Our target is an AMP-binding enzyme C-terminal domain-containing protein from an unclassified Anabaena, possibly just one domain of it: MQLDHHSQVLVTSLNQSFAYQEIEVAIRSSLTVDDCVVIERQTEQGKPELVAYIVPSGLFAPEQLLSHLQTILPRELMPTVFVPISTIPLTDAI

And our starting design is a 90-residue minibinder: SSERERAISVYRDLILRFFSLIRPDKYEELRRRVSSMKRVSELADEALNVLSDLSPEEIEELGKNAVKLMGEDEDEAKIILRQIMRLRNQ

This is the structural model for those sequences.
Amino acid sequence: MQLDHHSQVLVTSLNQSFAYQEIEVAIRSSLTVDDCVVIERQTEQGKPELVAYIVPSGLFAPEQLLSHLQTILPRELMPTVFVPISTIPLTDAI
Amino acid sequence: SSERERAISVYRDLILRFFSLIRPDKYEELRRRVSSMKRVSELADEALNVLSDLSPEEIEELGKNAVKLMGEDEDEAKIILRQIMRLRNQ
């Protein structure tokens, strides 16, 4: 999608945090997620992977979330790991 | 024992360790202020105050370096850094 590429160009001056924001917005548009944060980490082979920490609205439903995201995110922005947590640090400061 | 109390204690330790790597000169002040805090929001507010005189670029650089020193808490530190950057970019 043209807007996604344009957004990535704008992020070059502010690093990758804005690209992760697009992924987080997509995740929060699911009915199954109250909040989330996306980080990047390295696999044992040294390859980058995206991990989404999720505050579920109810039961953790990763299959529903994955189905939803596959319709709106490019493959390169798809998180490979979803981790349920009860709260995100510093959330109350927002 | 309450899971809430345990979670708050873990969060306090995480805040102290991570933010003291970014601002070692503020460690004792932060330790004193957060030791009696019982709410996550109080811990978050004090942690952000410790960084208030740093630029976003300084926080990102120092934060990325601190993340590497967090051992098994590295992912949690990355999450905290992401939240700090969100708040400072508002």
């Amino acid at each position: 999608m043209q807007l996604d590429h344009h957004s990535q160009v704008l992020v070059t001056s502010l690093n990758q945090s804005f690209a992760y924001q697009e992924i987080e917005v997509a995740i929060r548009s699911s009915l199954t997620v109250d909040d989330c944060v996306v980080i990047e980490r390295q696999t044992e082979q040294g390859k980058p992977e995206l991990v989404a920490y999720i505050v579920p609205s109810g039961l953790f439903a990763p299959e529903q979330l994955l189905s939803h995201l596959q319709t709106i995110l490019p493959r390169e922005l798809m998180p490979t790991v979803f981790v349920p947590i009860s709260t995100i640090p510093l959330t109350d400061a927002i | 024992s309450s899971e809430r109390e345990r979670a708050i204690s873990v969060y306090r330790d995480l805040i102290l360790r991570f933010f003291s790597l970014i601002r070692p000169d503020k460690y004792e002040e932060l330790r004193r202020r957060v030791s009696s805090m019982k709410r996550v929001s109080e811990l978050a507010d004090e942690a952000l105050n410790v960084l208030s005189d740093l630029s976003p670029e300084e926080i990102e650089e120092l934060g990325k370096n601190a993340v590497k020193l967090m051992g098994e808490d590295e992912d949690e530190a990355k999450i905290i850094l992401r939240q700090i950057m969100r708040l400072r970019n508002q």

The site takes in a target helix carrying Y20 and E24, strands carrying V37 through R41 and Y53, and a loop running from I85 to I94. The binder lays its fifth helix across all three, while its first and third helices meet the loop. Every structure here is computed rather than measured, as is every judgment that binding rises, falls or holds. Each mutant of the binder is made from, and compared with, the best design so far, which we'll call the reference.

We begin with S36E, at a loop serine with no lasting contact with the target. Probably, the predictions say, it leaves the binder holding the target more tightly. The glutamate makes no lasting contact either, so the contacts don't explain the gain. S36E goes into the reference.

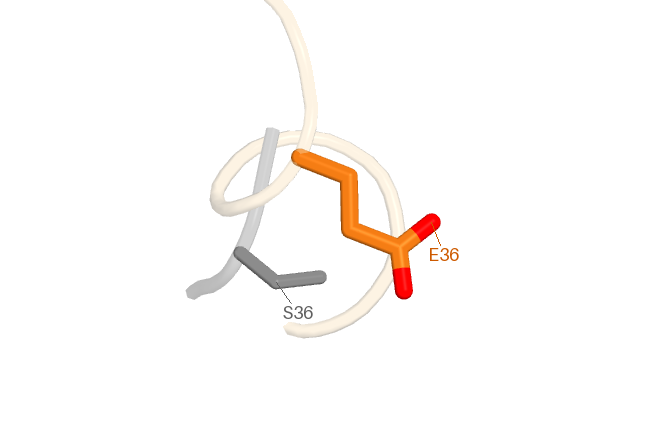
S36E, with the old side chain gray and the new one orange; target residues, blue in close-ups, are too distant to appear here. Dashes in these pictures mark polar contacts in a single prediction; only those that persist from model to model count as bonds in the text.

Now take Y11L, Q83I and I84Y together. Y11 and Q83 hydrogen-bond to the target's backbone at T87 and P89 respectively, and I84 rests against target L90. Predicted affinity for this mutant is severely compromised. No reliable bound arrangement emerges. Neither leucine nor isoleucine can make those side-chain hydrogen bonds, which may matter, but we can't divide the blame among the three.

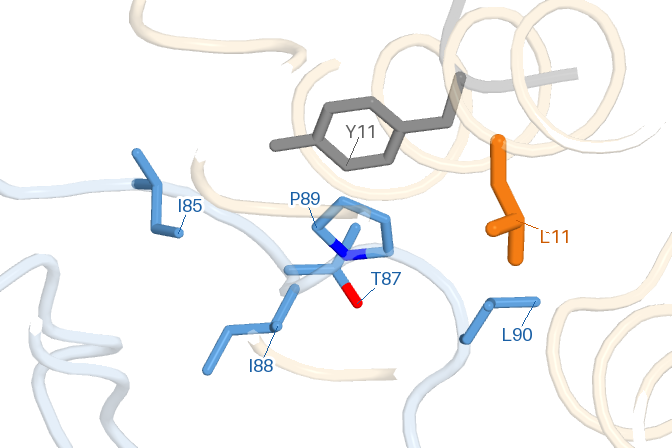
Y11L laid onto the reference pose, beside target T87, I88 and P89.

Next is E76Y, at a fifth-helix glutamate with no regular partner on the target. By the calculation, it appears to compromise binding badly. The tyrosine meets target P89 and the binder shifts: its R86 reaches target V37, while its Y11 loses target T87 and I88. Plausibly, fitting the ring into this particular design costs more than it returns.

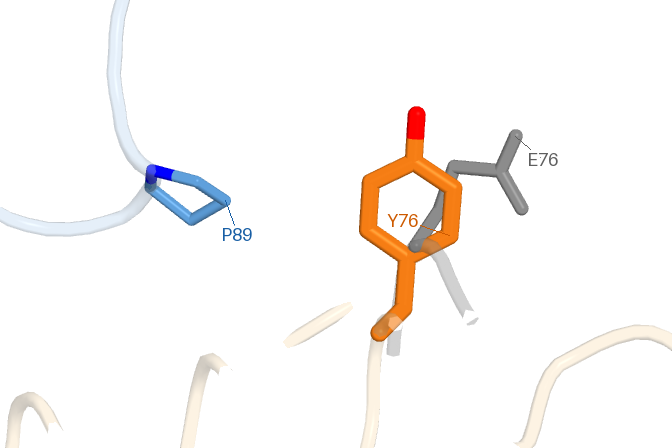
E76Y beside target P89.

F19I replaces a first-helix phenylalanine that doesn't steadily touch the target. With it, the modelled complex seems much more loosely bound. The isoleucine also stays out of the interface, yet binder Y11 loses its contact with target I88. Perhaps the larger ring supports the helix that presents Y11.

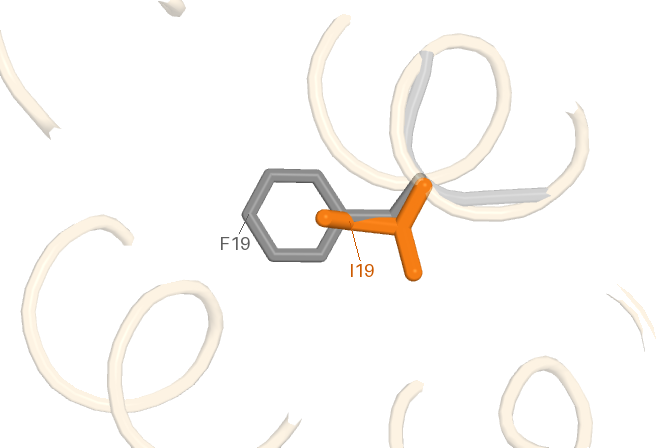
F19I, with the reference laid onto the mutant's pose and no target residue nearby.

What about R82F? This fifth-helix arginine lies against target Y20 and V37, forms a salt bridge with target E24, and hydrogen-bonds to the backbone of target V38. After the mutation, the binder is expected to bind far more loosely. It can no longer be placed with confidence. Phenylalanine offers a nonpolar surface but no charge or hydrogen-bond donor, so the polar interactions are probably what is missed.

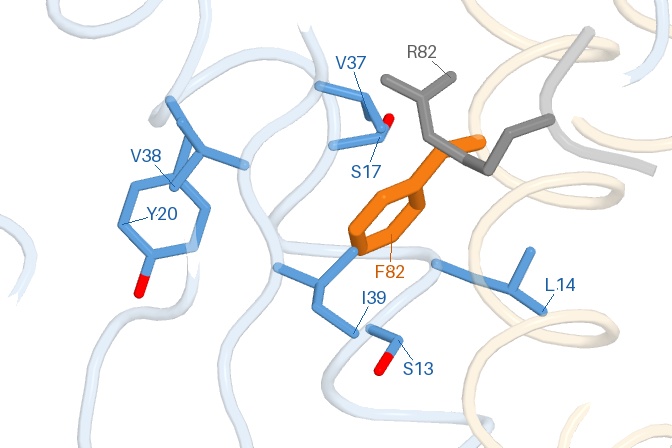
R82F among target Y20, V37, V38 and I39.

One residue along, Q83D changes the glutamine that touches target I88 and bonds to the backbone of target P89. In the model, this probably leaves the binder holding much less tightly. No dependable pose is found. Proline's backbone offers only a carbonyl, which needs a donor. Aspartate is shorter and can't donate, and the isoleucine we saw here can't either, suggesting a shared problem.

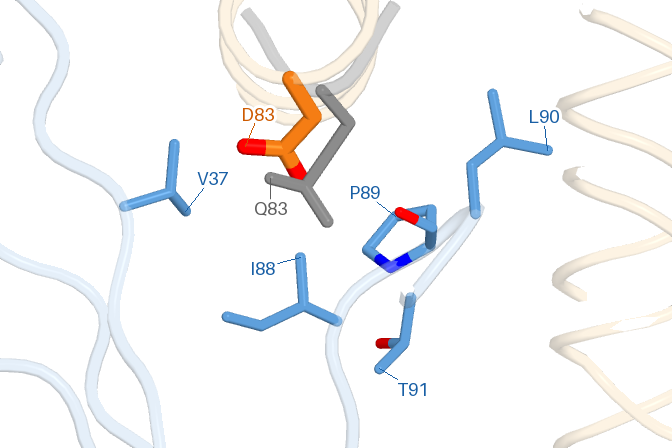
Q83D laid onto the reference pose, near target I88, P89 and L90.

L87F swaps a fifth-helix leucine that sits against target L90 and D92. Its computed affinity falls in the compromised class. The phenylalanine keeps target L90 but loses D92, so a flat, rigid ring may fit this stretch of loop less well.

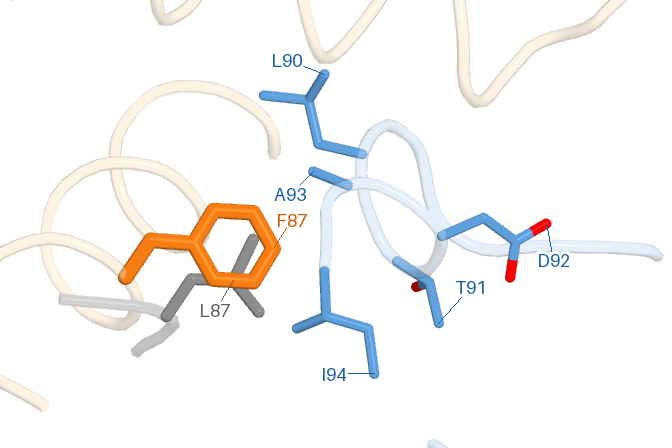
L87F beside the target loop from L90 to I94.

Near the binder's N terminus, E3Q neutralizes a glutamate that only grazes target S86. According to the prediction, it appears to weaken binding. The binder takes a different pose, with the glutamine against target P62, outside the site. The negative charge may have been discouraging that alternative placement.

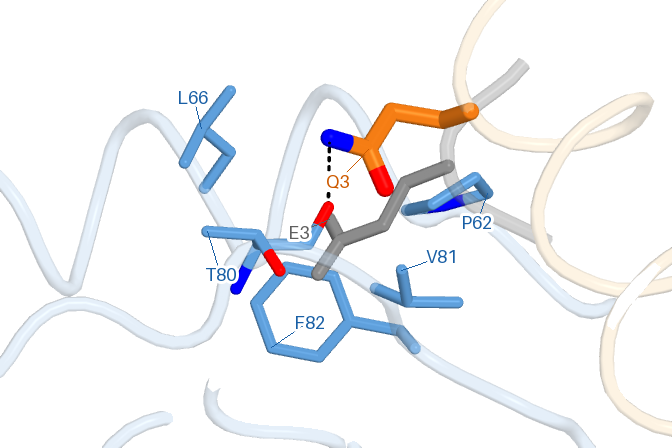
E3Q, with the reference laid onto the mutant's pose, near target P62, L66 and F82.

Now we combine R4F, A47V and I79L. R4 brushes target T87, A47 brushes target L90, and I79 nestles among target V37, Y53 and P89. With these mutations, the predicted complex seems far more loosely bound. There is no trustworthy pose to inspect. Leucine's different branching might suit that hydrophobic patch poorly, but either of the other mutations could be responsible.

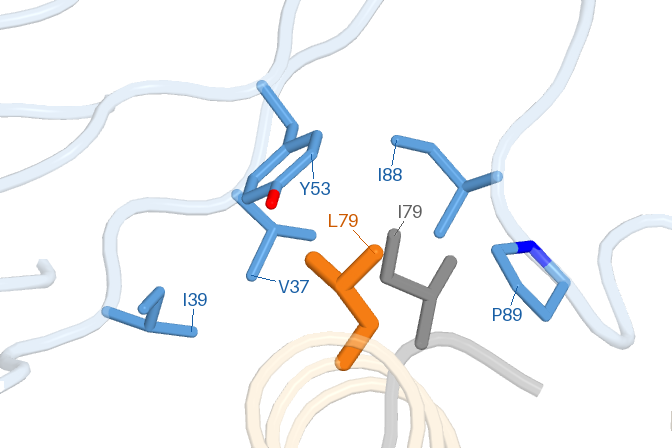
I79L among target V37, Y53 and P89.

A7K, S41Q and L43D change residues of the first and third helices that lightly touch the target: A7 at its S86 and T87, S41 at its A93, and L43 at its L90. After these, the modelled binder likely binds much more loosely. Its placement becomes uncertain. Putting charges where nonpolar residues sat could disturb the interface or the binder's own packing, though no single mutation is isolated.

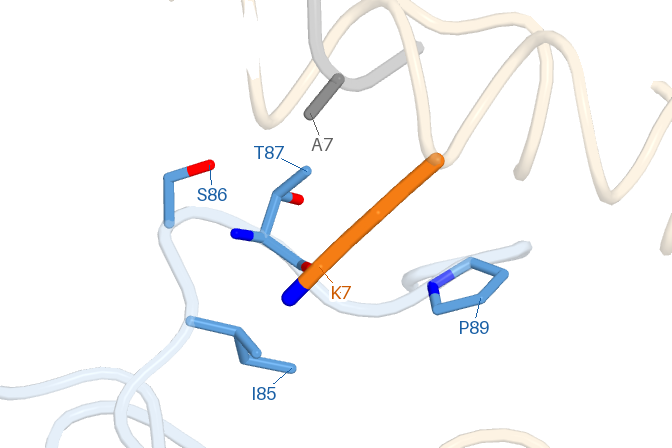
A7K laid onto the reference pose, near target S86 and T87.

Back at the leucine that meets target L90 and D92, we have L87R. Probably, going by the computation, it leaves the binder less tightly attached. You might expect a salt bridge with target D92, but the arginine only skims that loop. Binder I80 gains target L90, and binder Y11 trades its packing on target T87 and I88 for a further hydrogen bond to that threonine. As with phenylalanine, leucine's snug fit seems to be lost.

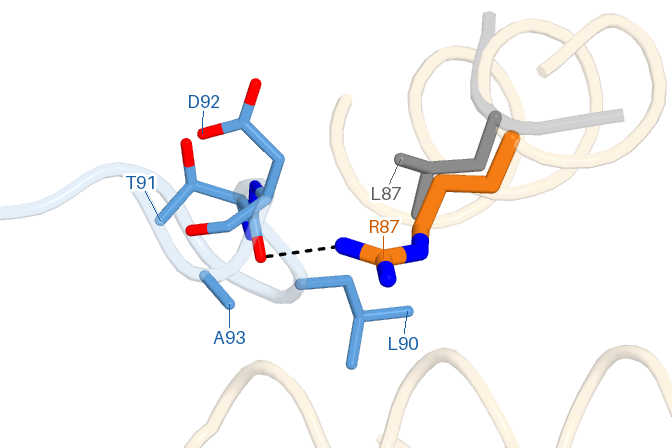
L87R beside target L90, T91 and D92.

E3Y returns to the glutamate at the edge of target S86. Predicted affinity here is reduced. The pose changes, and the tyrosine lies against target P62, L66, T80 and F82. Both replacements at this position remove the charge and move the binder, which suggests that the glutamate helps favor the original orientation.

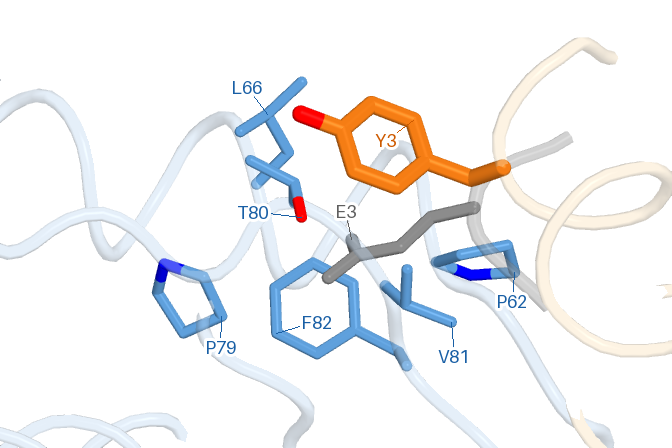
E3Y, with the reference laid onto the mutant's pose, among target P62, L66, T80 and F82.

E72D shortens an acidic loop residue that has no consistent contact with the target. By the calculation, it appears to boost binding. The aspartate finds no partner either, while binder L43 takes over from binder I84 against target L90. A subtle adjustment ahead of the fifth helix is possible, but the contacts give no clear reason. The reference now carries S36E and E72D.

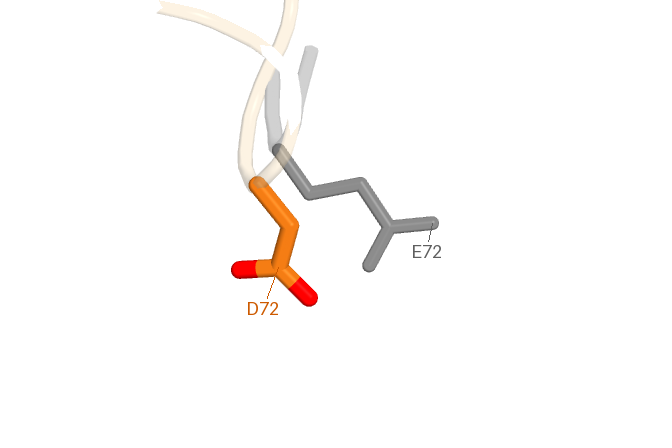
E72D, with no target residue close enough to draw.

A47L enlarges a third-helix alanine that, in this reference, has no steady hold on the target. With it, the computed complex seems much more loosely bound. The binder finds no convincing position. Both mutants that enlarge this alanine fare badly, so there may be room for little more than a methyl group.

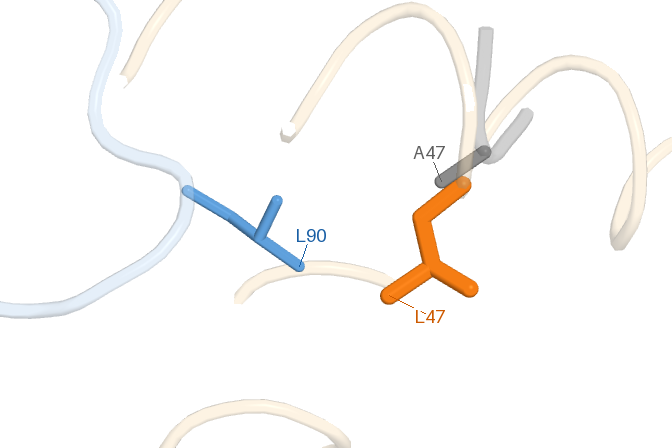
A47L laid onto the reference pose, near target L90.

Now consider R23A, V40N and E76Y. Neither R23, in a loop, nor E76 keeps up a target contact, and V40, in the third helix, just grazes target L90, T91 and I94. After these mutations, the binder is predicted to bind tighter. N40 hydrogen-bonds to target T87 and to the backbone of target I88 and L90, and lies against target L90 and T91. Y76 rests on target Y53, while A23 stays out of the interface. Elsewhere, binder R4 meets target T87, binder I84 replaces L43 against target L90, and binder I80 loses target P89.

An amide both donates and accepts hydrogen bonds, which suits an exposed loop backbone, but we can't credit asparagine alone. And notice that E76Y, so costly by itself earlier, now has a different partner, so its effect may depend on its surroundings. All three mutations join the reference.

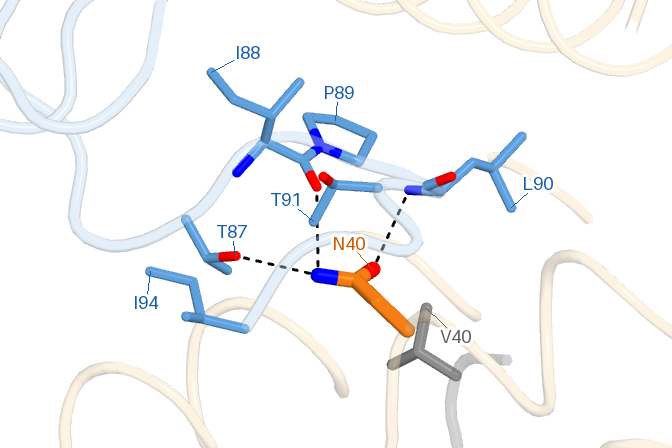
V40N beside target T87, I88, L90 and T91.

I84Q changes that fifth-helix isoleucine lying against target L90. In the prediction, it probably leaves the binder holding far less tightly. No clear pose survives. The likely trouble is a polar amide in the hydrophobic cluster that receives the target's leucine.

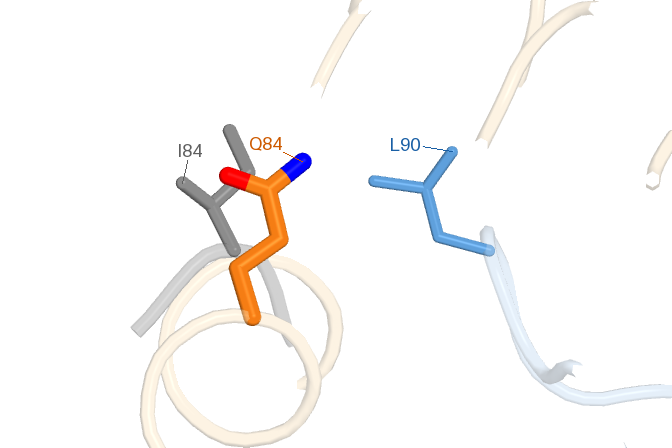
I84Q laid onto the reference pose, next to target L90.

A44E alters another neighbor of target L90, this time on the third helix. Modelled affinity for A44E is compromised. The glutamate still touches that leucine, and binder Q83 and R86 gain hydrogen bonds to its backbone, but binder N40 loses its bonds to the target loop. The longer, charged side chain seems to unsettle the asparagine a turn away.

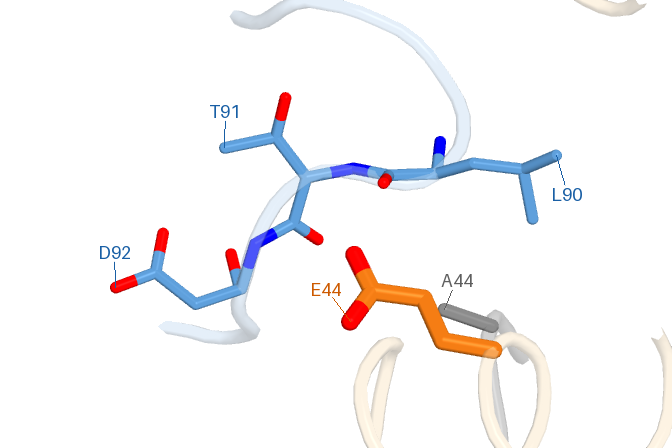
A44E beside target L90, T91 and D92.

Take R4L, N40L and Y76F together. R4 touches target T87, N40 hydrogen-bonds along the target loop, and Y76 lies on target Y53. As computed, the combination appears to weaken binding greatly. L4 still meets target T87, L40 touches target T87 and T91 without hydrogen bonds, and F76 leaves target Y53 and merely brushes P89. Binder Q83 and L87 gain contacts with target L90, evidently without compensating. Losing the amide is a plausible cause, though the other mutations may contribute.

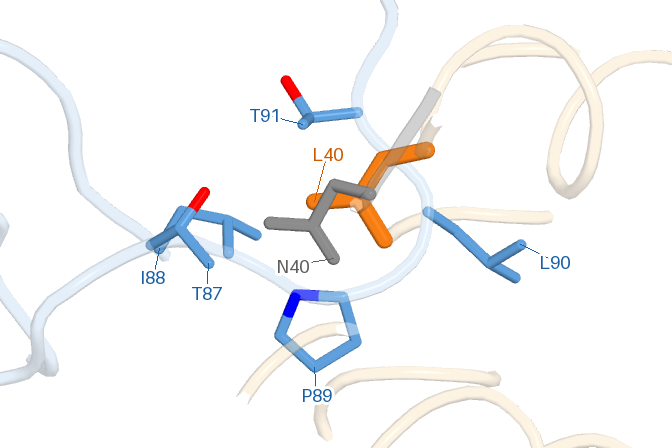
N40L beside the target loop from T87 to T91.

Then we have I79V, L87M and Q90R. I79 sits among target V37, Y53 and P89, L87 now only skims target L90 and D92, and the binder's terminal Q90 hydrogen-bonds to target D92. With these mutations, the modelled complex seems more loosely bound. Locally, things look reasonable: valine keeps the same partners, methionine meets target L90, arginine forms a salt bridge with target D92, and binder I80 regains target P89. But binder D75 loses its hold on target Y53, and binder N40 no longer packs against target L90. Those losses may outweigh the gains, though we can't say which mutation causes them.

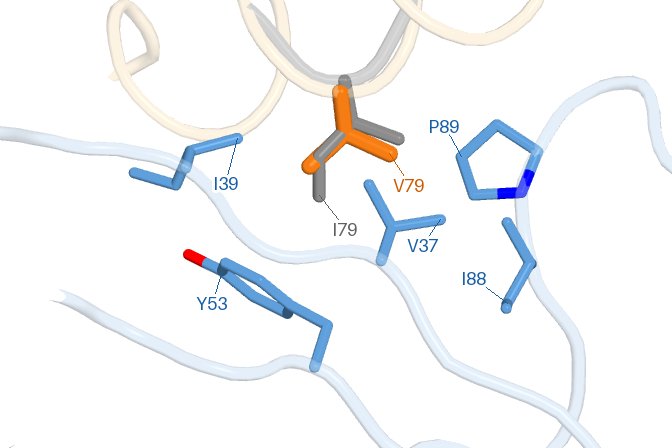
I79V among target V37, I39, Y53 and P89.

So the best design overall carries R23A, S36E, V40N, E72D and E76Y. It is predicted to bind far better than the starting design, and its interface is modelled with confidence.

Here is its sequence: SSERERAISVYRDLILRFFSLIAPDKYEELRRRVSEMKRNSELADEALNVLSDLSPEEIEELGKNAVKLMGDDEDYAKIILRQIMRLRNQ

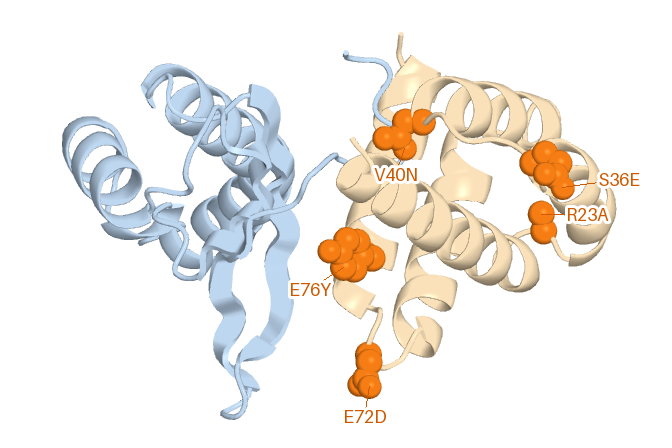
The whole final complex, with the target pale blue, the binder pale orange, and side chains that differ from the start as orange spheres.

What does this target want from a binder? Along its helix and strands, the predictions favor a hydrophobic center flanked by charges. Binder I79 covers target V37, Y53 and P89, binder D75 pairs with target R41, and binder K78 bonds to the backbone of target E40. Binder R82, the only one of these tested alone, engages both target E24 and the strand backbone.

Along the target loop, they favor side chains that hydrogen-bond to the backbone, namely binder Y11, N40 and Q83, together with a nonpolar seat for target L90, built from binder I15, A44 and I84. At the edges, binder R86 and Q90 meet target D92, and binder Y76 meets target Y53, though that tyrosine is favored only in combination with other mutations.

On the binder, the predictions argue against bulk at 47, a long acidic side chain at 44, a polar one at 84, and losing the donors at 82 and 83. They also favor keeping E3, F19 and L87, along with E36 and D72, a reminder that residues making little or no contact with the target can still shape predicted binding.